Student: The target is a bacterial EndoU nuclease domain-containing protein.

Target sequence: MAAAVKFLKRANKRNRPGRMTPHFRDHVFGGHVKPGMPKASGYHYRPGGKDFPGRRLKPGSKVTDPTTGAYRAKPEFFDKTMNPPHGAWKPKNGPNGGESSFYPDHWTPAQVDAAVPGAFNNASPVPGMPNKWRGTYNNVVIEGFYNNTGGFTHGWPVVP

Starting minibinder: MIEELFTEPEDKEIYRKVLEMFAEEGIDVDLDEAIKEYGLDDLSPEDKKELIKQFYEYSKERPQDGNFSKEDILEDFLFEAKENLEELNQ

Predicted structure:
Amino acid sequence: MAAAVKFLKRANKRNRPGRMTPHFRDHVFGGHVKPGMPKASGYHYRPGGKDFPGRRLKPGSKVTDPTTGAYRAKPEFFDKTMNPPHGAWKPKNGPNGGESSFYPDHWTPAQVDAAVPGAFNNASPVPGMPNKWRGTYNNVVIEGFYNNTGGFTHGWPVVP
Amino acid sequence: MIEELFTEPEDKEIYRKVLEMFAEEGIDVDLDEAIKEYGLDDLSPEDKKELIKQFYEYSKERPQDGNFSKEDILEDFLFEAKENLEELNQ
């Protein structure tokens, strides 16, 4: 019997360059509605405090770190395929009722594009979680998971 | 479709645990659609089964922490898997 395909390479935790892919960039800047699914995903940046089309923050959910301007909030996504012909707003997937962490609204798109790579450059493994890295960029703590070759695929801001 | 590939008892248990990880976050995951979305739908049935089994191990190494959902972890895995397959085919 031939050996099963190994879909992931294995590597130690060496620092290896990664990059934000177009898919991950879309995940950060607008998220994914996932039409017909009960919940959406992503959404970590609202430039100038303006929502991407079909997005909103659940009222009262925003909690801001006053030192950095990064914040936690519960985004909602408009899915026009739900409750036809009206559409409906649905939450983000994930814990805490679909909470997302957001980069500071005043950061430029270029700064957001640089955030995960920049933080990874100074990152260390999180104690007790060897597959998770933590670093900083412009005073915002950023976390992600190592890929199997010791780089990153994506990450997110950490808001206390 | 993907579920039908998990016929042996130990494989069925893995599939159940995968679905359970998503259900704990309130997600009714569509693994068939996720695989298709990442350009992996042309894999053989056996390779698709192996892909999901490897995702299970990958996900266990990345426990929930409140900042990353199981669906985000799945997307990370599928992206990396697709990249590796493209490298192998060059």
């Amino acid at each position: 019997m031939a050996a099963a395909v190994k879909f992931l390479k294995r590597a130690n935790k060496r620092n290896r360059p990664g990059r934000m892919t177009p898919h991950f960039r879309d995940h950060v800047f607008g998220g994914h509605v996932k039409p017909g699914m009960p919940k959406a995903s992503g959404y970590h940046y609202r430039p100038g405090g303006k929502d991407f089309p079909g997005r909103r923050l659940k009222p009262g959910s925003k909690v801001t770190d006053p030192t950095t301007g990064a914040y936690r909030a519960k985004p909602e996504f408009f899915d026009k395929t739900m409750n036809p012909p009206h559409g409906a707003w649905k939450p983000k997937n994930g814990p805490n009722g679909g909470e997302s962490s957001f980069y500071p609204d005043h950061w430029t798109p270029a700064q957001v594009d640089a955030a995960v790579p920049g933080a990874f450059n100074n990152a260390s493994p999180v104690p007790g979680m060897p597959n998770k890295w933590r670093g900083t960029y412009n005073n915002v703590v950023i976390e992600g998971f190592y890929n199997n070759t010791g780089g990153f695929t994506h990450g997110w801001p950490v808001v206390p | 479709m993907i579920e039908e590939l998990f016929t042996e008892p130990e494989d069925k248990e893995i599939y159940r645990k995968v679905l359970e990880m998503f259900a704990e976050e309130g997600i009714d995951v569509d693994l068939d659609e996720a695989i298709k979305e990442y350009g992996l739908d042309d894999l053989s049935p056996e390779d698709k089964k192996e892909l999901i089994k490897q995702f299970y191990e990958y996900s266990k190494e990345r426990p929930q922490d409140g900042n990353f959902s199981k669906e985000d972890i799945l997307e990370d895995f599928l992206f990396e898997a697709k990249e590796n397959l493209e490298e192998l085919n060059q």

Tutor: Every complex here is a model, and every binding outcome a prediction rather than a measurement.

Student: Claim: the I27L/F68Y candidate and the starting binder bind about equally. True or false?

Tutor: False; it is predicted to bind better, and becomes the parent sequence. Both loop residues keep their partners: binder L27 rests against target N93, and binder Y68 against target F145, H154 and W156. Tyrosine preserves a ring suited to that aromatic patch. Nearby, binder N67 gains a hydrogen bond to target S101, though binder Y38 loses one to target H23. Neither mutation can take the credit alone.

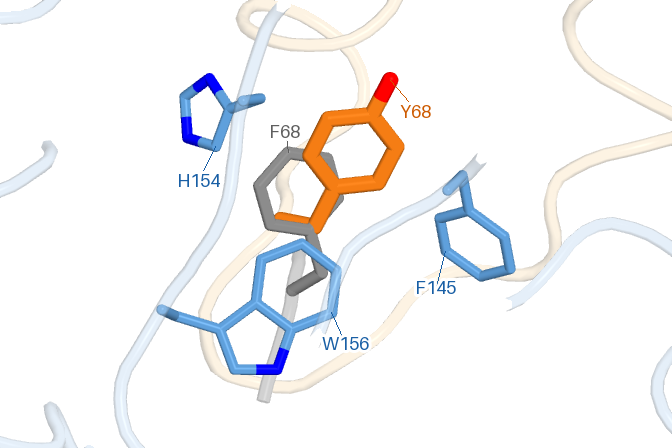
F68Y, with the old side chain in gray, the new in orange, and target F145, H154 and W156 in blue. Each close-up shows one of several predicted models, with close polar atoms joined by dashes; some don't hold up in repeat predictions, and the text doesn't count them.

Student: How would you characterise the impact of G66W/Y68F on the bound state?

Tutor: It is predicted to be greatly destabilised, with no reliable pose. In the parent sequence, G66 only grazes target K92, P95 and E99. The starting binder accommodates F68, so suspicion falls on G66W: the loop may need glycine's small size or flexibility.

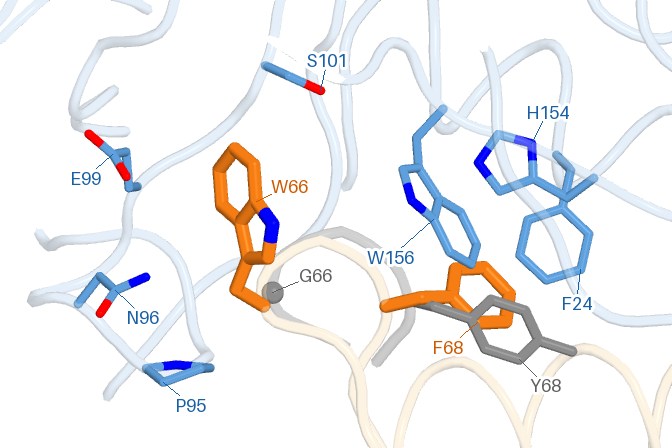
G66W/Y68F, with target residues including P95, E99, H154 and W156.

Student: What does R62H do to binding?

Tutor: It sharply weakens predicted binding, leaving no convincing complex. The binder's loop arginine lies against target F145 and hydrogen-bonds to N148 and the Y146 backbone. Histidine probably lacks the reach to do the same.

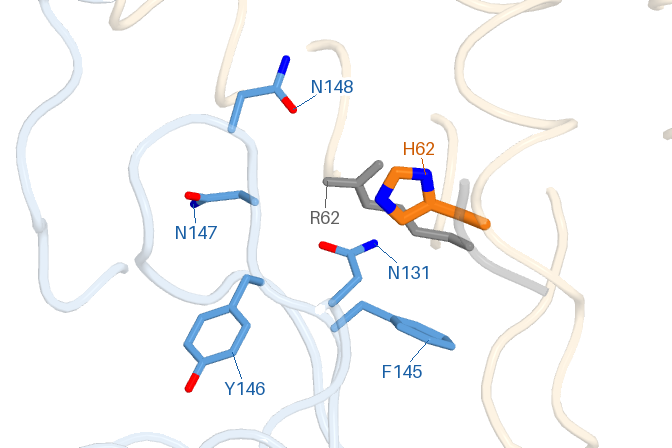
R62H beside target N131, F145, Y146 and N148.

Student: Quick sanity check on Y38L/L43Y: gain, loss, or wash?

Tutor: A predicted loss. Binder Y38, in helix 2, leans on target H23, and binder L43, in a loop, on target F7. Neither replacement keeps a lasting contact. Binder L40 now meets F7, while A81 no longer does. Lost packing at either mutated site could be responsible.

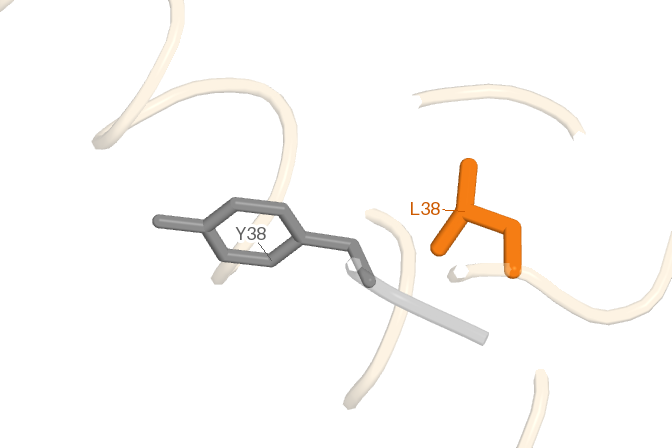
Y38L, with the old binder superimposed on the new pose.

Student: Would L43M/E83P be considered an affinity-maturing change?

Tutor: No, predicted affinity erodes severely, and the binder cannot be placed with confidence. Binder L43 touches target F7, whereas E83 has no stable partner. But E83 sits in helix 4, which supplies much of the interface, and proline disrupts helices. That is the likelier cause, though it isn't isolated.

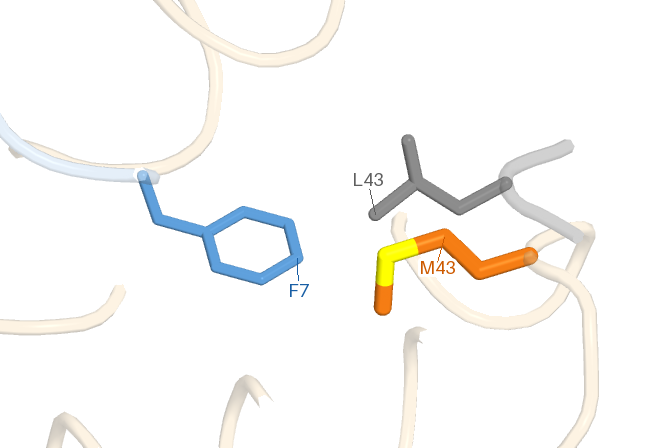
L43M beside target F7.

Student: Claim: the D65S candidate and the parent sequence bind about equally. True or false?

Tutor: False; the candidate is predicted to bind better, and D65S is carried forward. The loop aspartate contacts target W156 and forms a salt bridge with K132, but also sits near negatively charged E143. Serine merely brushes target P95, while the backbone of binder G66 gains a hydrogen bond to target K92. Relief from repulsion plausibly outweighs the lost bridge.

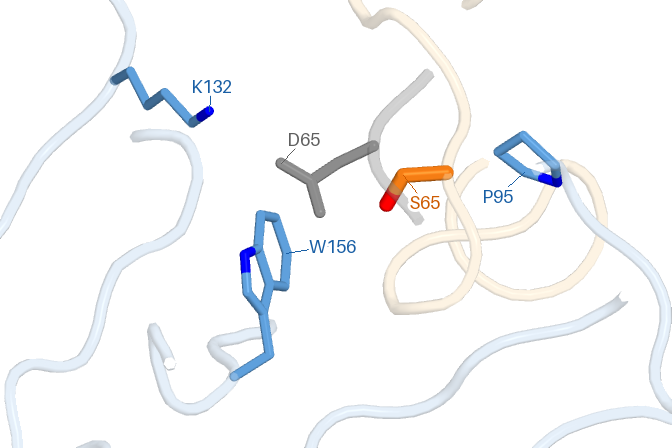
D65S with target P95, K132 and W156.

Student: How does Y68L/F77W affect the bound state?

Tutor: The modelled complex is heavily destabilised, with no trustworthy arrangement to inspect. Y68L removes the ring facing target F145, H154 and W156, while F77W enlarges a helix 4 residue that sits against target L8. Either could spoil the fit.

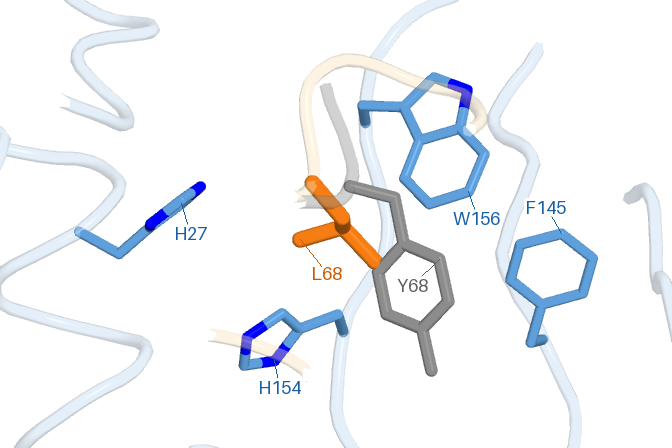
Y68L with target H27, F145, H154 and W156.

Student: What does D47A/Y68L do to binding?

Tutor: It greatly weakens computed binding, again without a dependable pose. Binder D47, in helix 3, hardly reaches target F7. Since this candidate shares Y68L with the previous one, losing the ring is the simplest explanation.

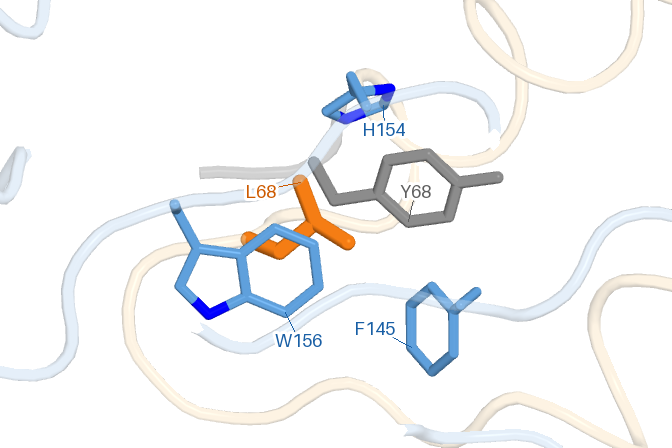
Y68L with target F145, H154 and W156.

Student: And Y68M alone: gain, loss, or wash?

Tutor: A large predicted loss. Methionine still meets target F145 and W156, and adds G144, but gives up H154. Binder P63 also leaves F145, and G66 loses its bond to target K92. This single mutation suggests that a flexible hydrophobic chain cannot replace a flat ring here.

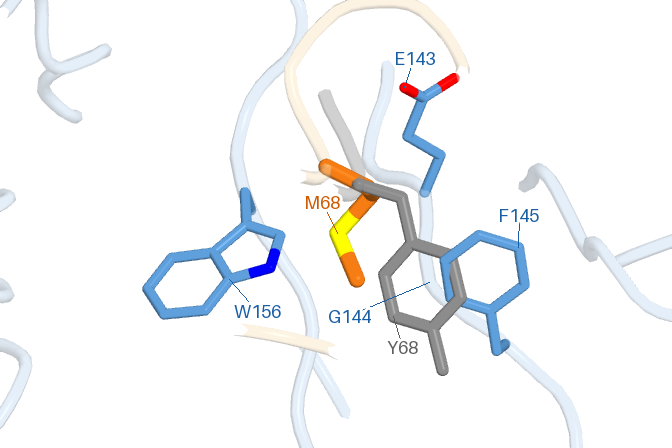
Y68M near target G144, F145 and W156, with the old binder superimposed on the new pose.

Student: Would N67D/E71F count as affinity maturation?

Tutor: Yes, predicted affinity improves, making this the parent sequence. In the binder's loop, D67 keeps asparagine's hydrogen bonds to target S101, but lies against S100 instead of H44 and W156. In helix 4, E71 has a salt bridge to target K34 and a hydrogen bond to S41; phenylalanine trades these for packing against both and N93, perhaps exploiting lysine's hydrocarbon stem. The pose shifts too, bringing binder L27 against target G94, and binder D28 against target P38 and K39. The two mutations' contributions can't be separated.

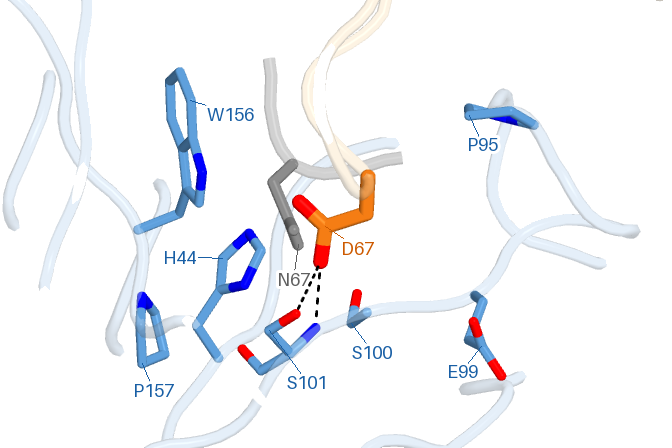
N67D with target residues including H44, S100, S101 and W156.

Student: Claim: Q54E leaves binding about equal to that of the parent sequence. True or false?

Tutor: True, as modelled, and it isn't kept. Binder Q54, in helix 3, hydrogen-bonds to the target backbone at V5 and F7. Glutamate bonds at F7 and L8 instead, while binder E50 loses its packing on target A4 and F7. An equally long polar side chain seems to offer a comparable grip.

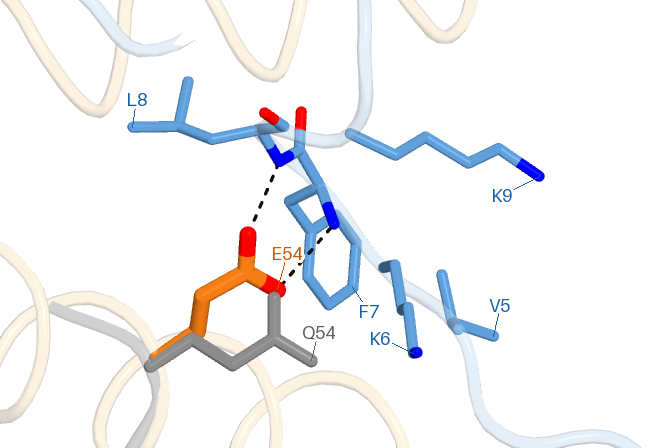
Q54E alongside target V5, K6, F7 and L8.

Student: How would you characterise the bound state after P63W/N84W?

Tutor: Strongly destabilised in the prediction, with no credible pose. Binder P63, in the loop, touches target F145, and binder N84, in helix 4, hydrogen-bonds to the backbone of target F7. Tryptophan might crowd either site, but no contacts are available to settle it.

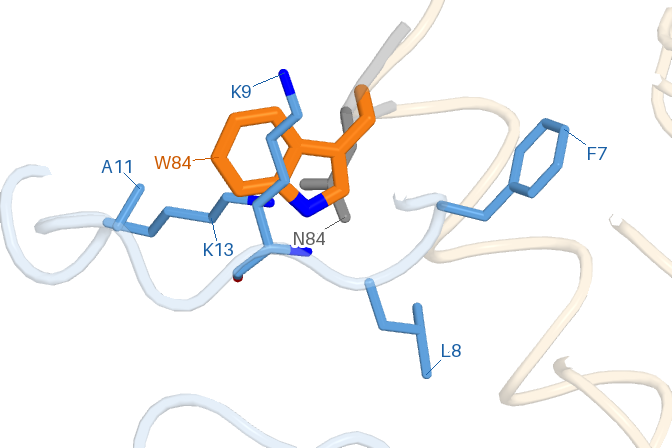
N84W near target F7, L8 and K9, with the candidate superimposed on the pose of the parent sequence.

Student: What does S65N/E80Q do to binding?

Tutor: It weakens predicted binding considerably. In the current parent sequence, S65 hydrogen-bonds to target K132 and nestles against F145 and W156; asparagine only skims P95 and W156. In helix 4, Q80 retains packing on target L8 and T153 but loses glutamate's hydrogen bond to T153. Both losses may matter.

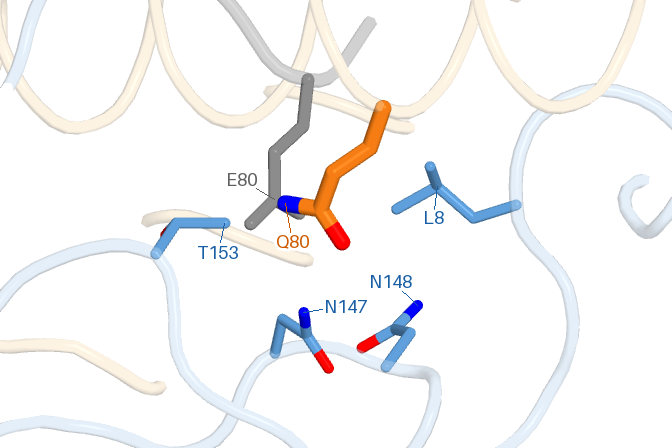
E80Q with target L8, N147, N148 and T153.

Student: Quick check on A81V: gain, loss, or wash?

Tutor: A predicted wash, so alanine stays. This helix 4 position touches target F7, and valine reaches L8 as well. Binder Q54 stops packing against F7, however, possibly cancelling any benefit.

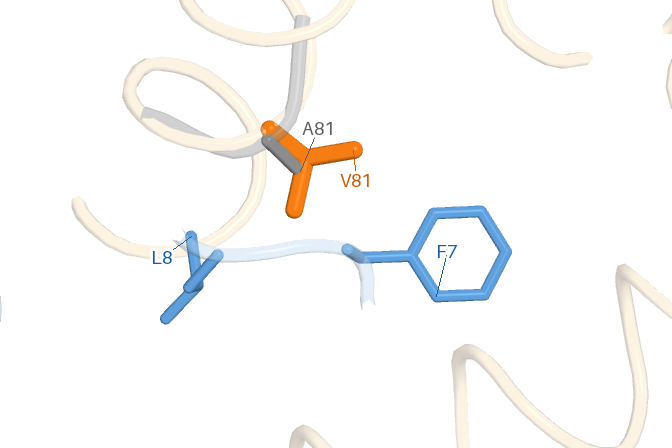
A81V beside target F7 and L8.

Student: Would D67L/E75H be an affinity-maturing change?

Tutor: No, computed affinity falls steeply. Binder L67 touches target R72, P95, E99, S100 and S101, but loses aspartate's hydrogen bonds to S101. In helix 4, H75 scarcely reaches target K34, glutamate's salt-bridge partner. Extra packing apparently cannot repay these polar losses, even though binder E33 now pairs with K34.

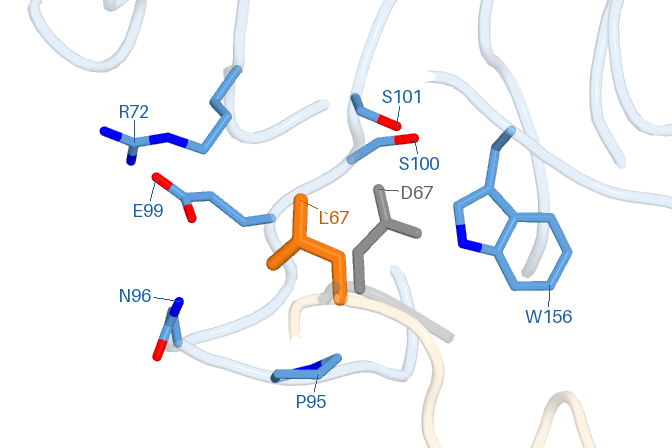
D67L with target residues including R72, P95, S100 and S101.

Student: Claim: the Q54N/E61K candidate and the parent sequence bind about equally. True or false?

Tutor: False; it is expected to bind far worse. Both mutations lie in helix 3. The shorter N54 touches target A4 but loses the bonds to the V5 and F7 backbone. Binder K61 loses the backbone hydrogen bond that E61 makes to target N131. Since glutamate is tolerated at 54, reach may matter there, though E61K could share the blame.

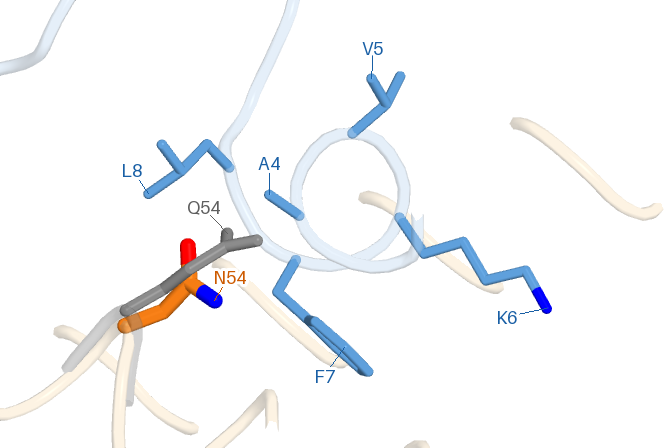
Q54N alongside target A4, V5, K6 and F7.

Student: Which design comes out best overall?

Tutor: The one carrying I27L/D65S/N67D/F68Y/E71F. It is predicted to bind far better than the start, with a confidently modelled interface.

Final sequence: MIEELFTEPEDKEIYRKVLEMFAEEGLDVDLDEAIKEYGLDDLSPEDKKELIKQFYEYSKERPQSGDYSKFDILEDFLFEAKENLEELNQ

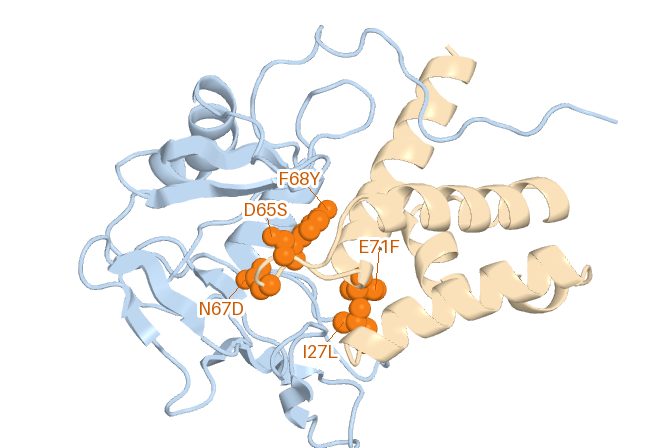
The final complex, with the target pale blue, the binder pale orange, and side chains that differ from the start as orange spheres.

Student: So what does this target want from a binder?

Tutor: In the binder's central loop, the predictions favor an aromatic ring at 68 against target F145, H154 and W156, and arginine at 62 reaching the target's Y146 backbone. They also favor a small, neutral serine at 65 and, less certainly, glycine at 66 and aspartate or asparagine at 67 to bond with target S101.

Around target F7 and L8, the best models keep hydrophobic binder residues at 43, 77 and 81, with a long polar side chain at 54 and asparagine at 84 holding the target backbone. They also place binder F71 and E75 against target K34, E80 against target T153, and Y38 against target H23, though the evidence for these comes from paired mutations.

The predictions discourage losing the ring at 68 or replacing R62 with histidine. They probably also disfavor tryptophan in the central loop, proline in helix 4, and giving up the hydrogen bonds to target S101 for hydrophobic bulk.